Design review of a minibinder against a Mytilus coruscus LRAT domain-containing protein

The target was an LRAT domain-containing protein from the mussel Mytilus coruscus, and the sequence used may represent a single domain of it.

Target sequence: MVRRLFANRGFQGISDEVFRNKIEYENGMLCAPCYERNKKILSVAKQPIKSKGDVEIGDIITYTYYRCCHSAVVLEIESHDRSLQCKIAHYAFRGLHRHRKIREETLRIPFDGSVKVTDYSEPDYTVFDPEEVVERARSKLGEKRYVHFSNDSSHFARWCKLKLYRN

Starting binder, 63 residues in three helices: SLRAELDDILADAIRTGDEKGGLDRLQVVYDEAIADGASSADIQMIIMYSERVLNYFEYARNQ

The starting site centred on two target loops, one carrying F93 and L96 through R100, the other K144, Y146, H148 and F149. It also took in R67, C68 and the N-terminal R4 and F6, so it offered both hydrophobic side chains and positive charge. All structures and outcomes were computed, not measured, with each edit's effect judged by how a structure prediction model rated the interface. Each trial was built on and compared with the best design so far, called the reference, and its edits were kept only if it improved on it.

Trial 1 combined Q27M and I47L, and was predicted to bind worse. In the binder's second helix, Q27 had rested against target L96, whereas methionine only grazed L96 and H97. In the third helix, L47 met target F93 and L96 just as isoleucine had, but binder Q44 lost target C68. Looser packing may have been the cost, though neither edit could be blamed alone.

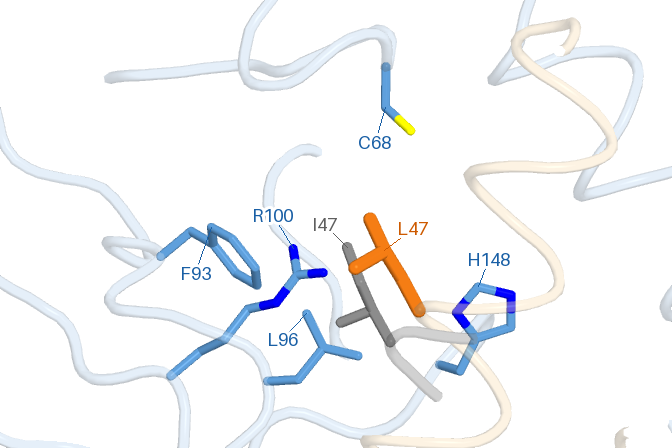
I47L beside target F93 and L96, with the old side chain gray, the new one orange and target residues blue. Dashes in these pictures mark polar contacts in a single prediction; the text counts only contacts that most of the models share.

Trial 2, D42L with M48H, scored about level with the reference. Both edits lay in the third helix. Leucine touched target F6 as aspartate had, while H48 kept methionine's contact with target H148 but not F149. Binder I43 also left target C68. A more hydrophobic partner for F6 brought no net gain in this pairing.

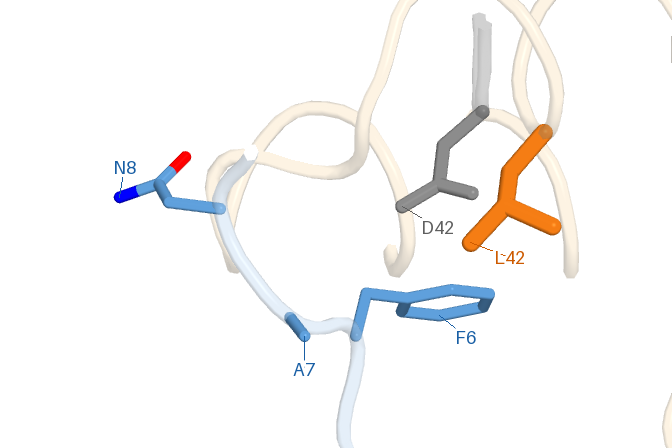
D42L near target F6, A7 and N8.

In trial 3, N55E left the modelled interaction essentially unchanged. Binder N55, in the third helix, had hydrogen-bonded to target H99, and glutamate merely brushed H99 and H148. That bond appeared to be dispensable.

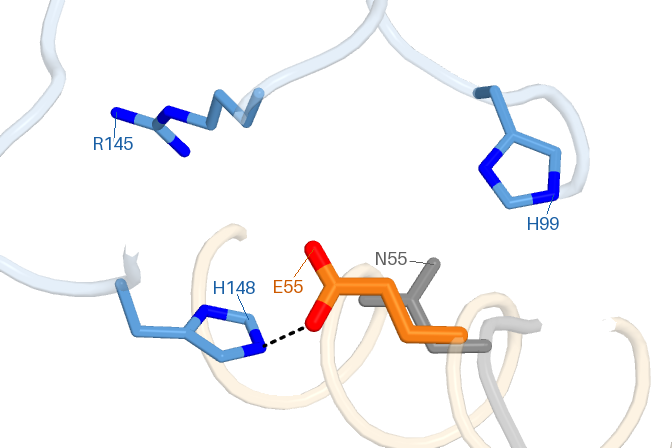
N55E with target H99, R145 and H148.

Q27N, in trial 4, made little difference to predicted binding. The shorter amide stayed against target L96 and added H97, while binder N55 gained a hydrogen bond to the backbone of target Y146. The extra contacts did not amount to an improvement.

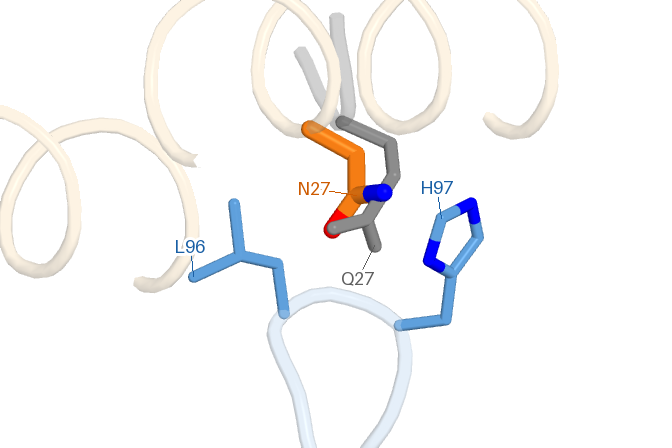
Q27N beside target L96 and H97.

Trial 5 paired M48S with E51W and scored much like the reference. Serine retained target H148 and lost F149. Binder E51, midway along the third helix, had formed a salt bridge with target R100 and lain against Y146; tryptophan kept only Y146. Binder I34 also lost its packing against target R67. Either glutamate's salt bridge was worth little, or the large ring made up for it.

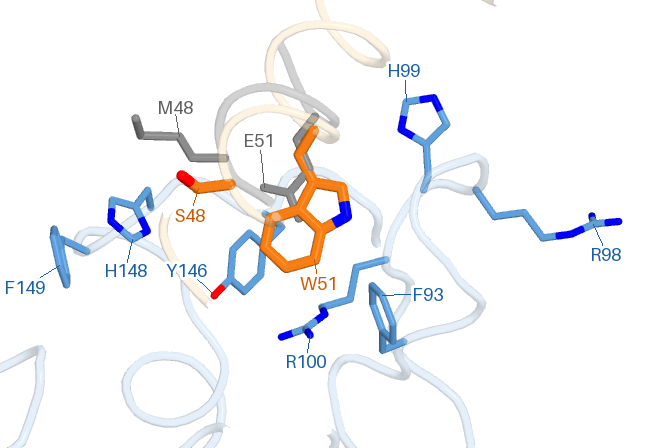
E51W and M48S among target R100, Y146, H148 and F149.

Trial 6 brought together A33V, I47V and E51D, and was neither a better nor a poorer predicted binder. V33, in the second helix, lost alanine's contact with target F6, and the smaller V47 reached F93 but no longer L96. D51 preserved the contacts with target R100 and Y146. The pose shifted, taking binder L2, D36 and A38 off F6, while binder Q27 gained target H97 and N55 bonded to the Y146 backbone. Gains and losses may have cancelled.

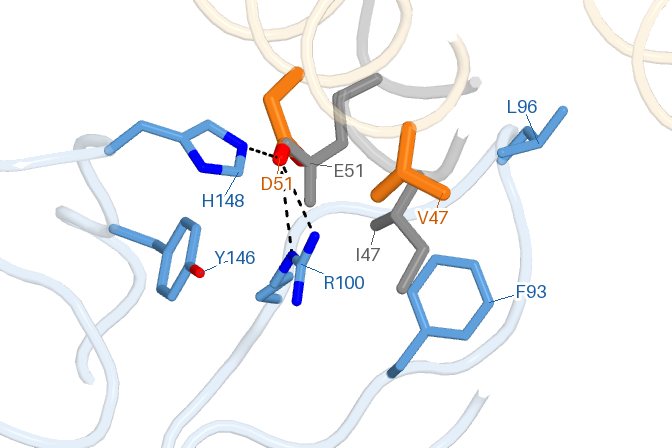
I47V and E51D with target F93, L96, R100 and Y146.

With L26R in trial 7, the modelled interaction became far weaker. Binder L26, in the second helix, had made only glancing contact with target L96, and the arginine variant could not be placed with confidence. The leucine may have supported the binder's own helix packing, or a positive charge may have been unwelcome near this basic surface. Without a reliable structure, the cause remained open.

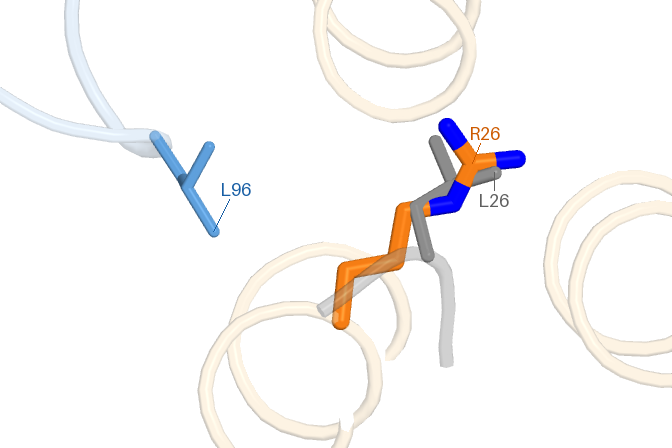
L26R near target L96.

Trial 8 tested E32I, which scored about the same as the reference. Binder E32, in the second helix, had formed a salt bridge with target R4, and isoleucine found no lasting partner. The pose moved, with binder L2 and A33 leaving target F6 and I34 no longer packing against R67. These contacts seemed to contribute little.

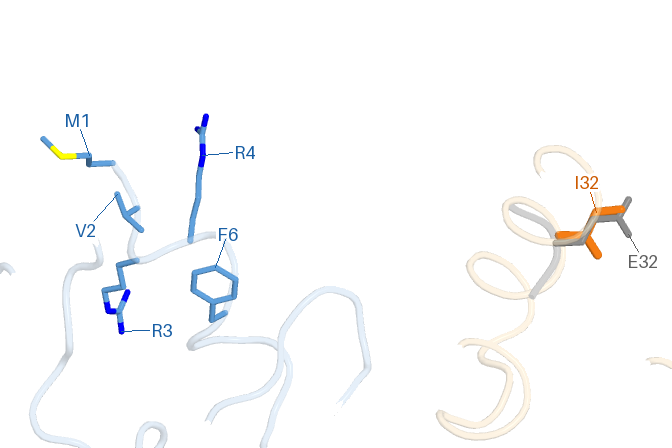
E32I near the target's N-terminal residues, including R4 and F6.

Trial 9 combined D42Y, M48H and E51H, with no appreciable change in predicted binding. Y42 lay against target F6, which binder D36 left, and H48 again held H148 without F149. H51 exchanged the salt bridge for a hydrogen bond to the backbone of target R100, and packed against H99, R100 and Y146. As with tryptophan, a ring seemed an adequate substitute for glutamate.

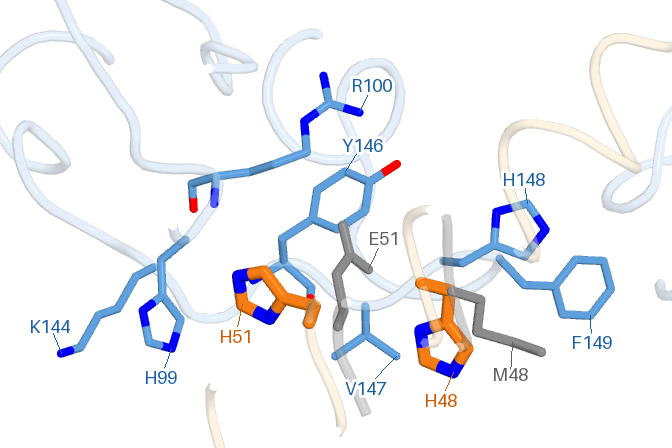
E51H and M48H with target H99, R100, Y146 and H148.

In trial 10, E51D alone was predicted to bind better, and it became the reference. Aspartate kept the salt bridge to target R100 and the contact with Y146, and now also packed against and hydrogen-bonded to H148. Binder Q27 gained target H97 and N55 bonded to the Y146 backbone, although I43 lost C68. The shorter side chain probably positioned its carboxylate to serve both target loops. In trial 6 the same edit had lacked the H148 contact, and its companion edits may have masked the benefit.

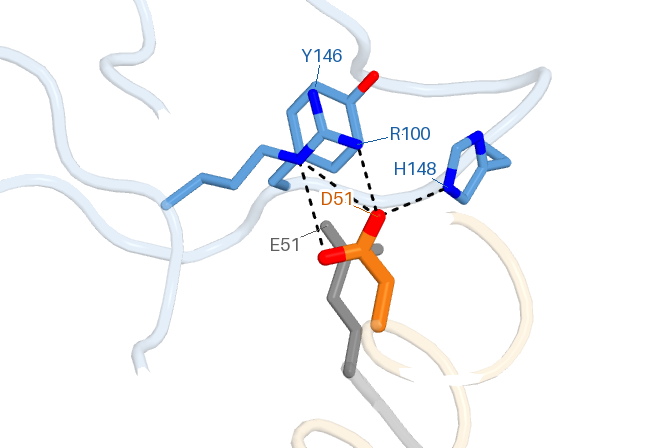
E51D among target R100, Y146 and H148.

L54Q, in trial 11, scored below the new reference. Binder L54, in the third helix, had nestled against target H97, R98 and H99. Glutamine hydrogen-bonded to the backbone of L96, R98 and H99 but stopped packing against H97, while binder D51 added packing with R100. The new bonds apparently did not repay the loss of a hydrophobic side chain, perhaps because polar groups must shed water to form them.

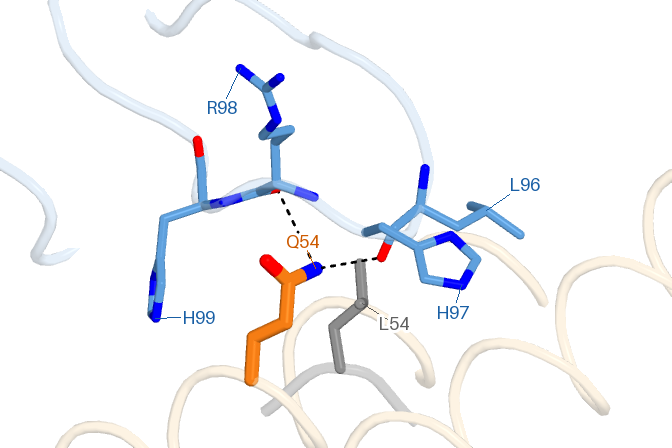
L54Q against target L96, H97, R98 and H99.

Trial 12 joined Q27I to D51S and gave a poorer predicted binder. In a shifted pose, isoleucine touched target L96 in place of glutamine's H97. Serine lost the R100 salt bridge and the H148 hydrogen bond, and scarcely reached Y146 or H148. Losing aspartate's contacts was a plausible cause, but Q27I could have contributed.

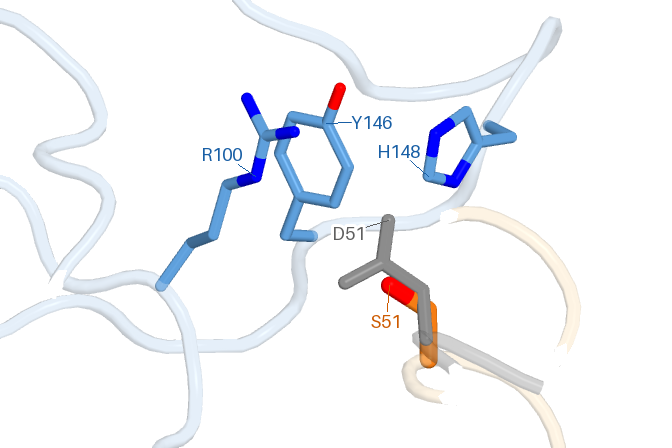
D51S with target R100, Y146 and H148.

The modelled interaction weakened with E32R and N55D in trial 13. Arginine gave up the salt bridge to target R4 and found nothing steady in return. D55 lost the bond to the target Y146 backbone and only skimmed H99, Y146 and V147; unlike asparagine, a charged aspartate side chain cannot donate a hydrogen bond. The pose shifted, separating binder Q27 from target H97 and D51 from Y146. The two edits' effects could not be disentangled.

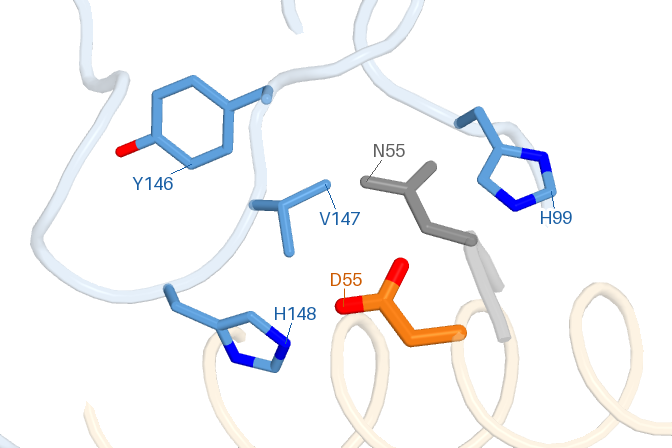
N55D near target H99, Y146, V147 and H148.

Trial 14, Q27H, was predicted to bind worse. Histidine kept glutamine's contact with target H97 and added L96. Asparagine had touched the same residues without penalty in an earlier background, so the contacts did not explain the decline.

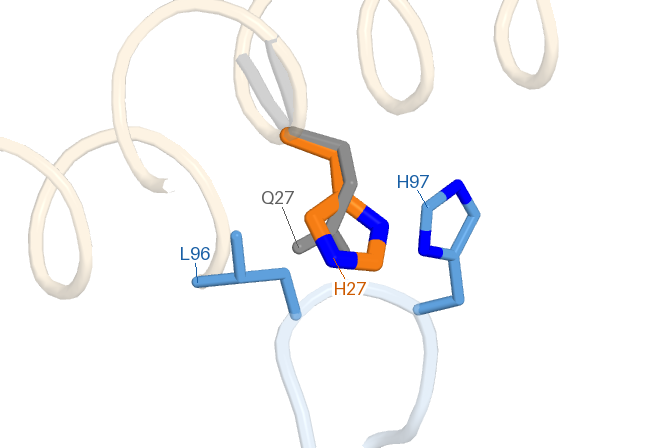
Q27H beside target L96 and H97, with the old binder laid onto the new pose.

Trial 15 introduced S40D and R52I, and scored above the reference. At the start of the binder's third helix, S40 had been just within reach of target Q12 and R67. Aspartate packed against R67 and formed a salt bridge with it, and in the shifted pose binder Q44 bonded to the R67 backbone. Position 52, further along that helix, had no stable target contact before or after. The salt bridge was the most visible explanation, though removing a positive charge may also have helped. Both edits were carried forward.

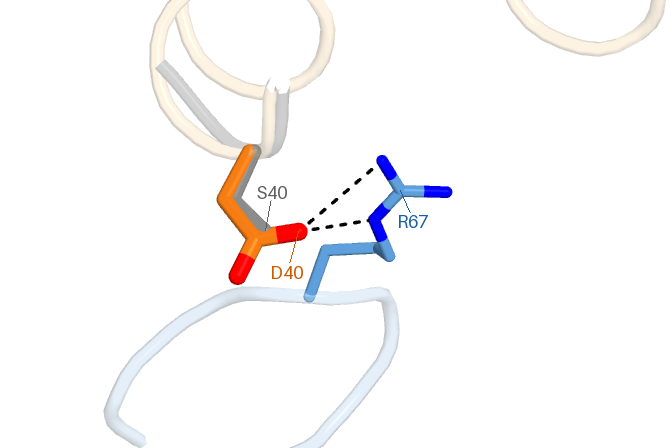
S40D beside target R67, with the old binder laid onto the new pose.

In trial 16, D24N, S50A and E58D together made a better predicted binder, and all were kept. Each preserved its predecessor's contacts: N24 in the second helix hydrogen-bonded to target H97, and in the third helix A50 lay against L96 while D58 met H99 and paired with K144. The pose changed, however. Binder R3, in the first helix, now packed against target F11 and D16 and bonded to the I14 backbone, while binder Q44 lost its R67 backbone bond. The gain may have come from this reseating, and no single edit could claim it.

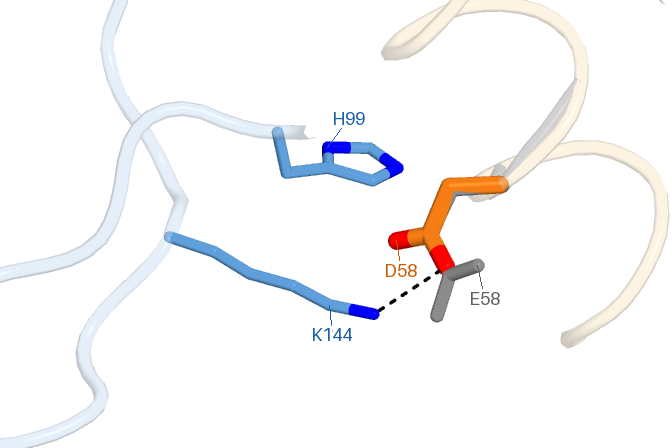
E58D with target H99 and K144, with the old binder laid onto the new pose.

Trial 17 comprised A38E, D42N and R61M, and the modelled interaction got weaker. In the loop before the binder's third helix, E38 kept alanine's backbone bond to target R67. Binder D42 had by now formed a salt bridge with target R20, which neutral asparagine lost. M61, near the binder's C terminus, lost arginine's faint contact with target H99. The pose shifted, restoring binder Q44's bond to the R67 backbone but detaching binder R3 from F11, I14 and D16.

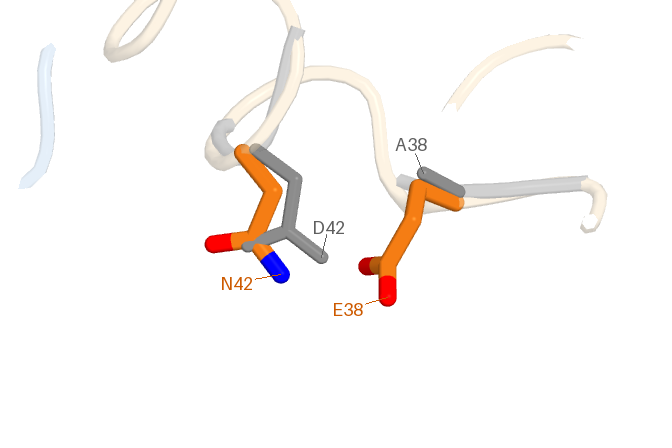
A38E and D42N, with the old binder laid onto the new pose and no target residue close enough to draw.

Trial 18, with L23F, D40N and D42A, scored far below the reference. In the binder's second helix, F23 added target L96 to leucine's contact with H97. N40 still lay against target R67 but lost the salt bridge and a hydrogen bond to target N27, and A42 lost the R20 salt bridge. The pose again shifted, with binder Q44 regaining its backbone bond and binder R3 coming away. Removing both acids probably explained much of the drop, although the bulkier F23 could not be excluded.

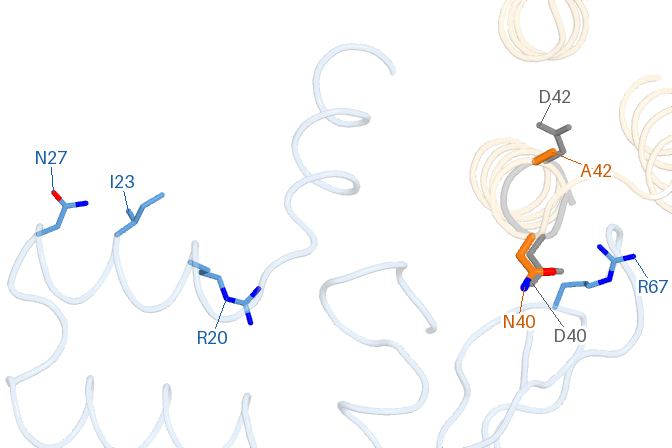
D40N and D42A with target R20, I23, N27 and R67.

The best design overall was that of trial 16, carrying D24N, S40D, S50A, E51D, R52I and E58D. It scored far above the starting binder, and its interface was predicted with confidence.

Final sequence: SLRAELDDILADAIRTGDEKGGLNRLQVVYDEAIADGASDADIQMIIMYADIVLNYFDYARNQ

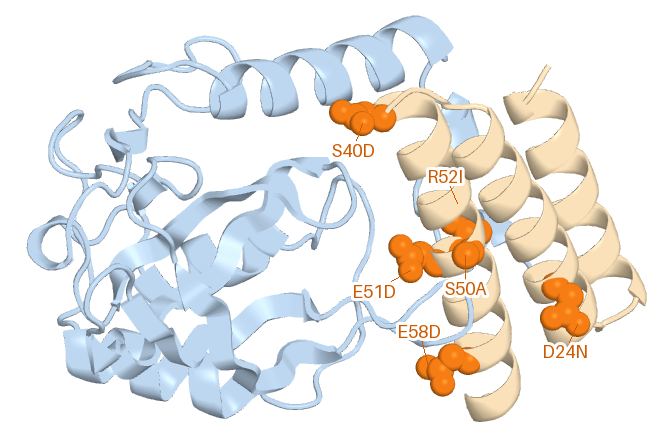
The final complex, with the target pale blue, the binder pale orange and side chains that differ from the start as orange spheres.

Overall, the predictions favored short acidic side chains along the binder's third helix, facing the target's basic residues. The clearest case was binder D51, linking target R100 and H148. Binder D40 at target R67, D42 at R20 and D58 at K144 fitted the pattern, with support only from combined edits. Position 42 had tolerated hydrophobic residues while it faced target F6, so its preference seemed to depend on the pose.

Around these charges, the predictions favored leucine at binder position 54 against target H97 to H99, and retaining L26 and Q27 in the second helix. The final model also placed binder I47 on target F93, Y30 and A50 on L96, and M45, M48 and Y49 on F11. Binder N24 bonded to target H97, N55 to the Y146 backbone, and R3 to D16 and the nearby backbone, though these contacts' individual worth was not established. The changes to avoid were arginine at binder position 26, glutamine at 54 and histidine at 27 and, less certainly, serine at 51 or loss of the acids at 40 and 42 in the final pose.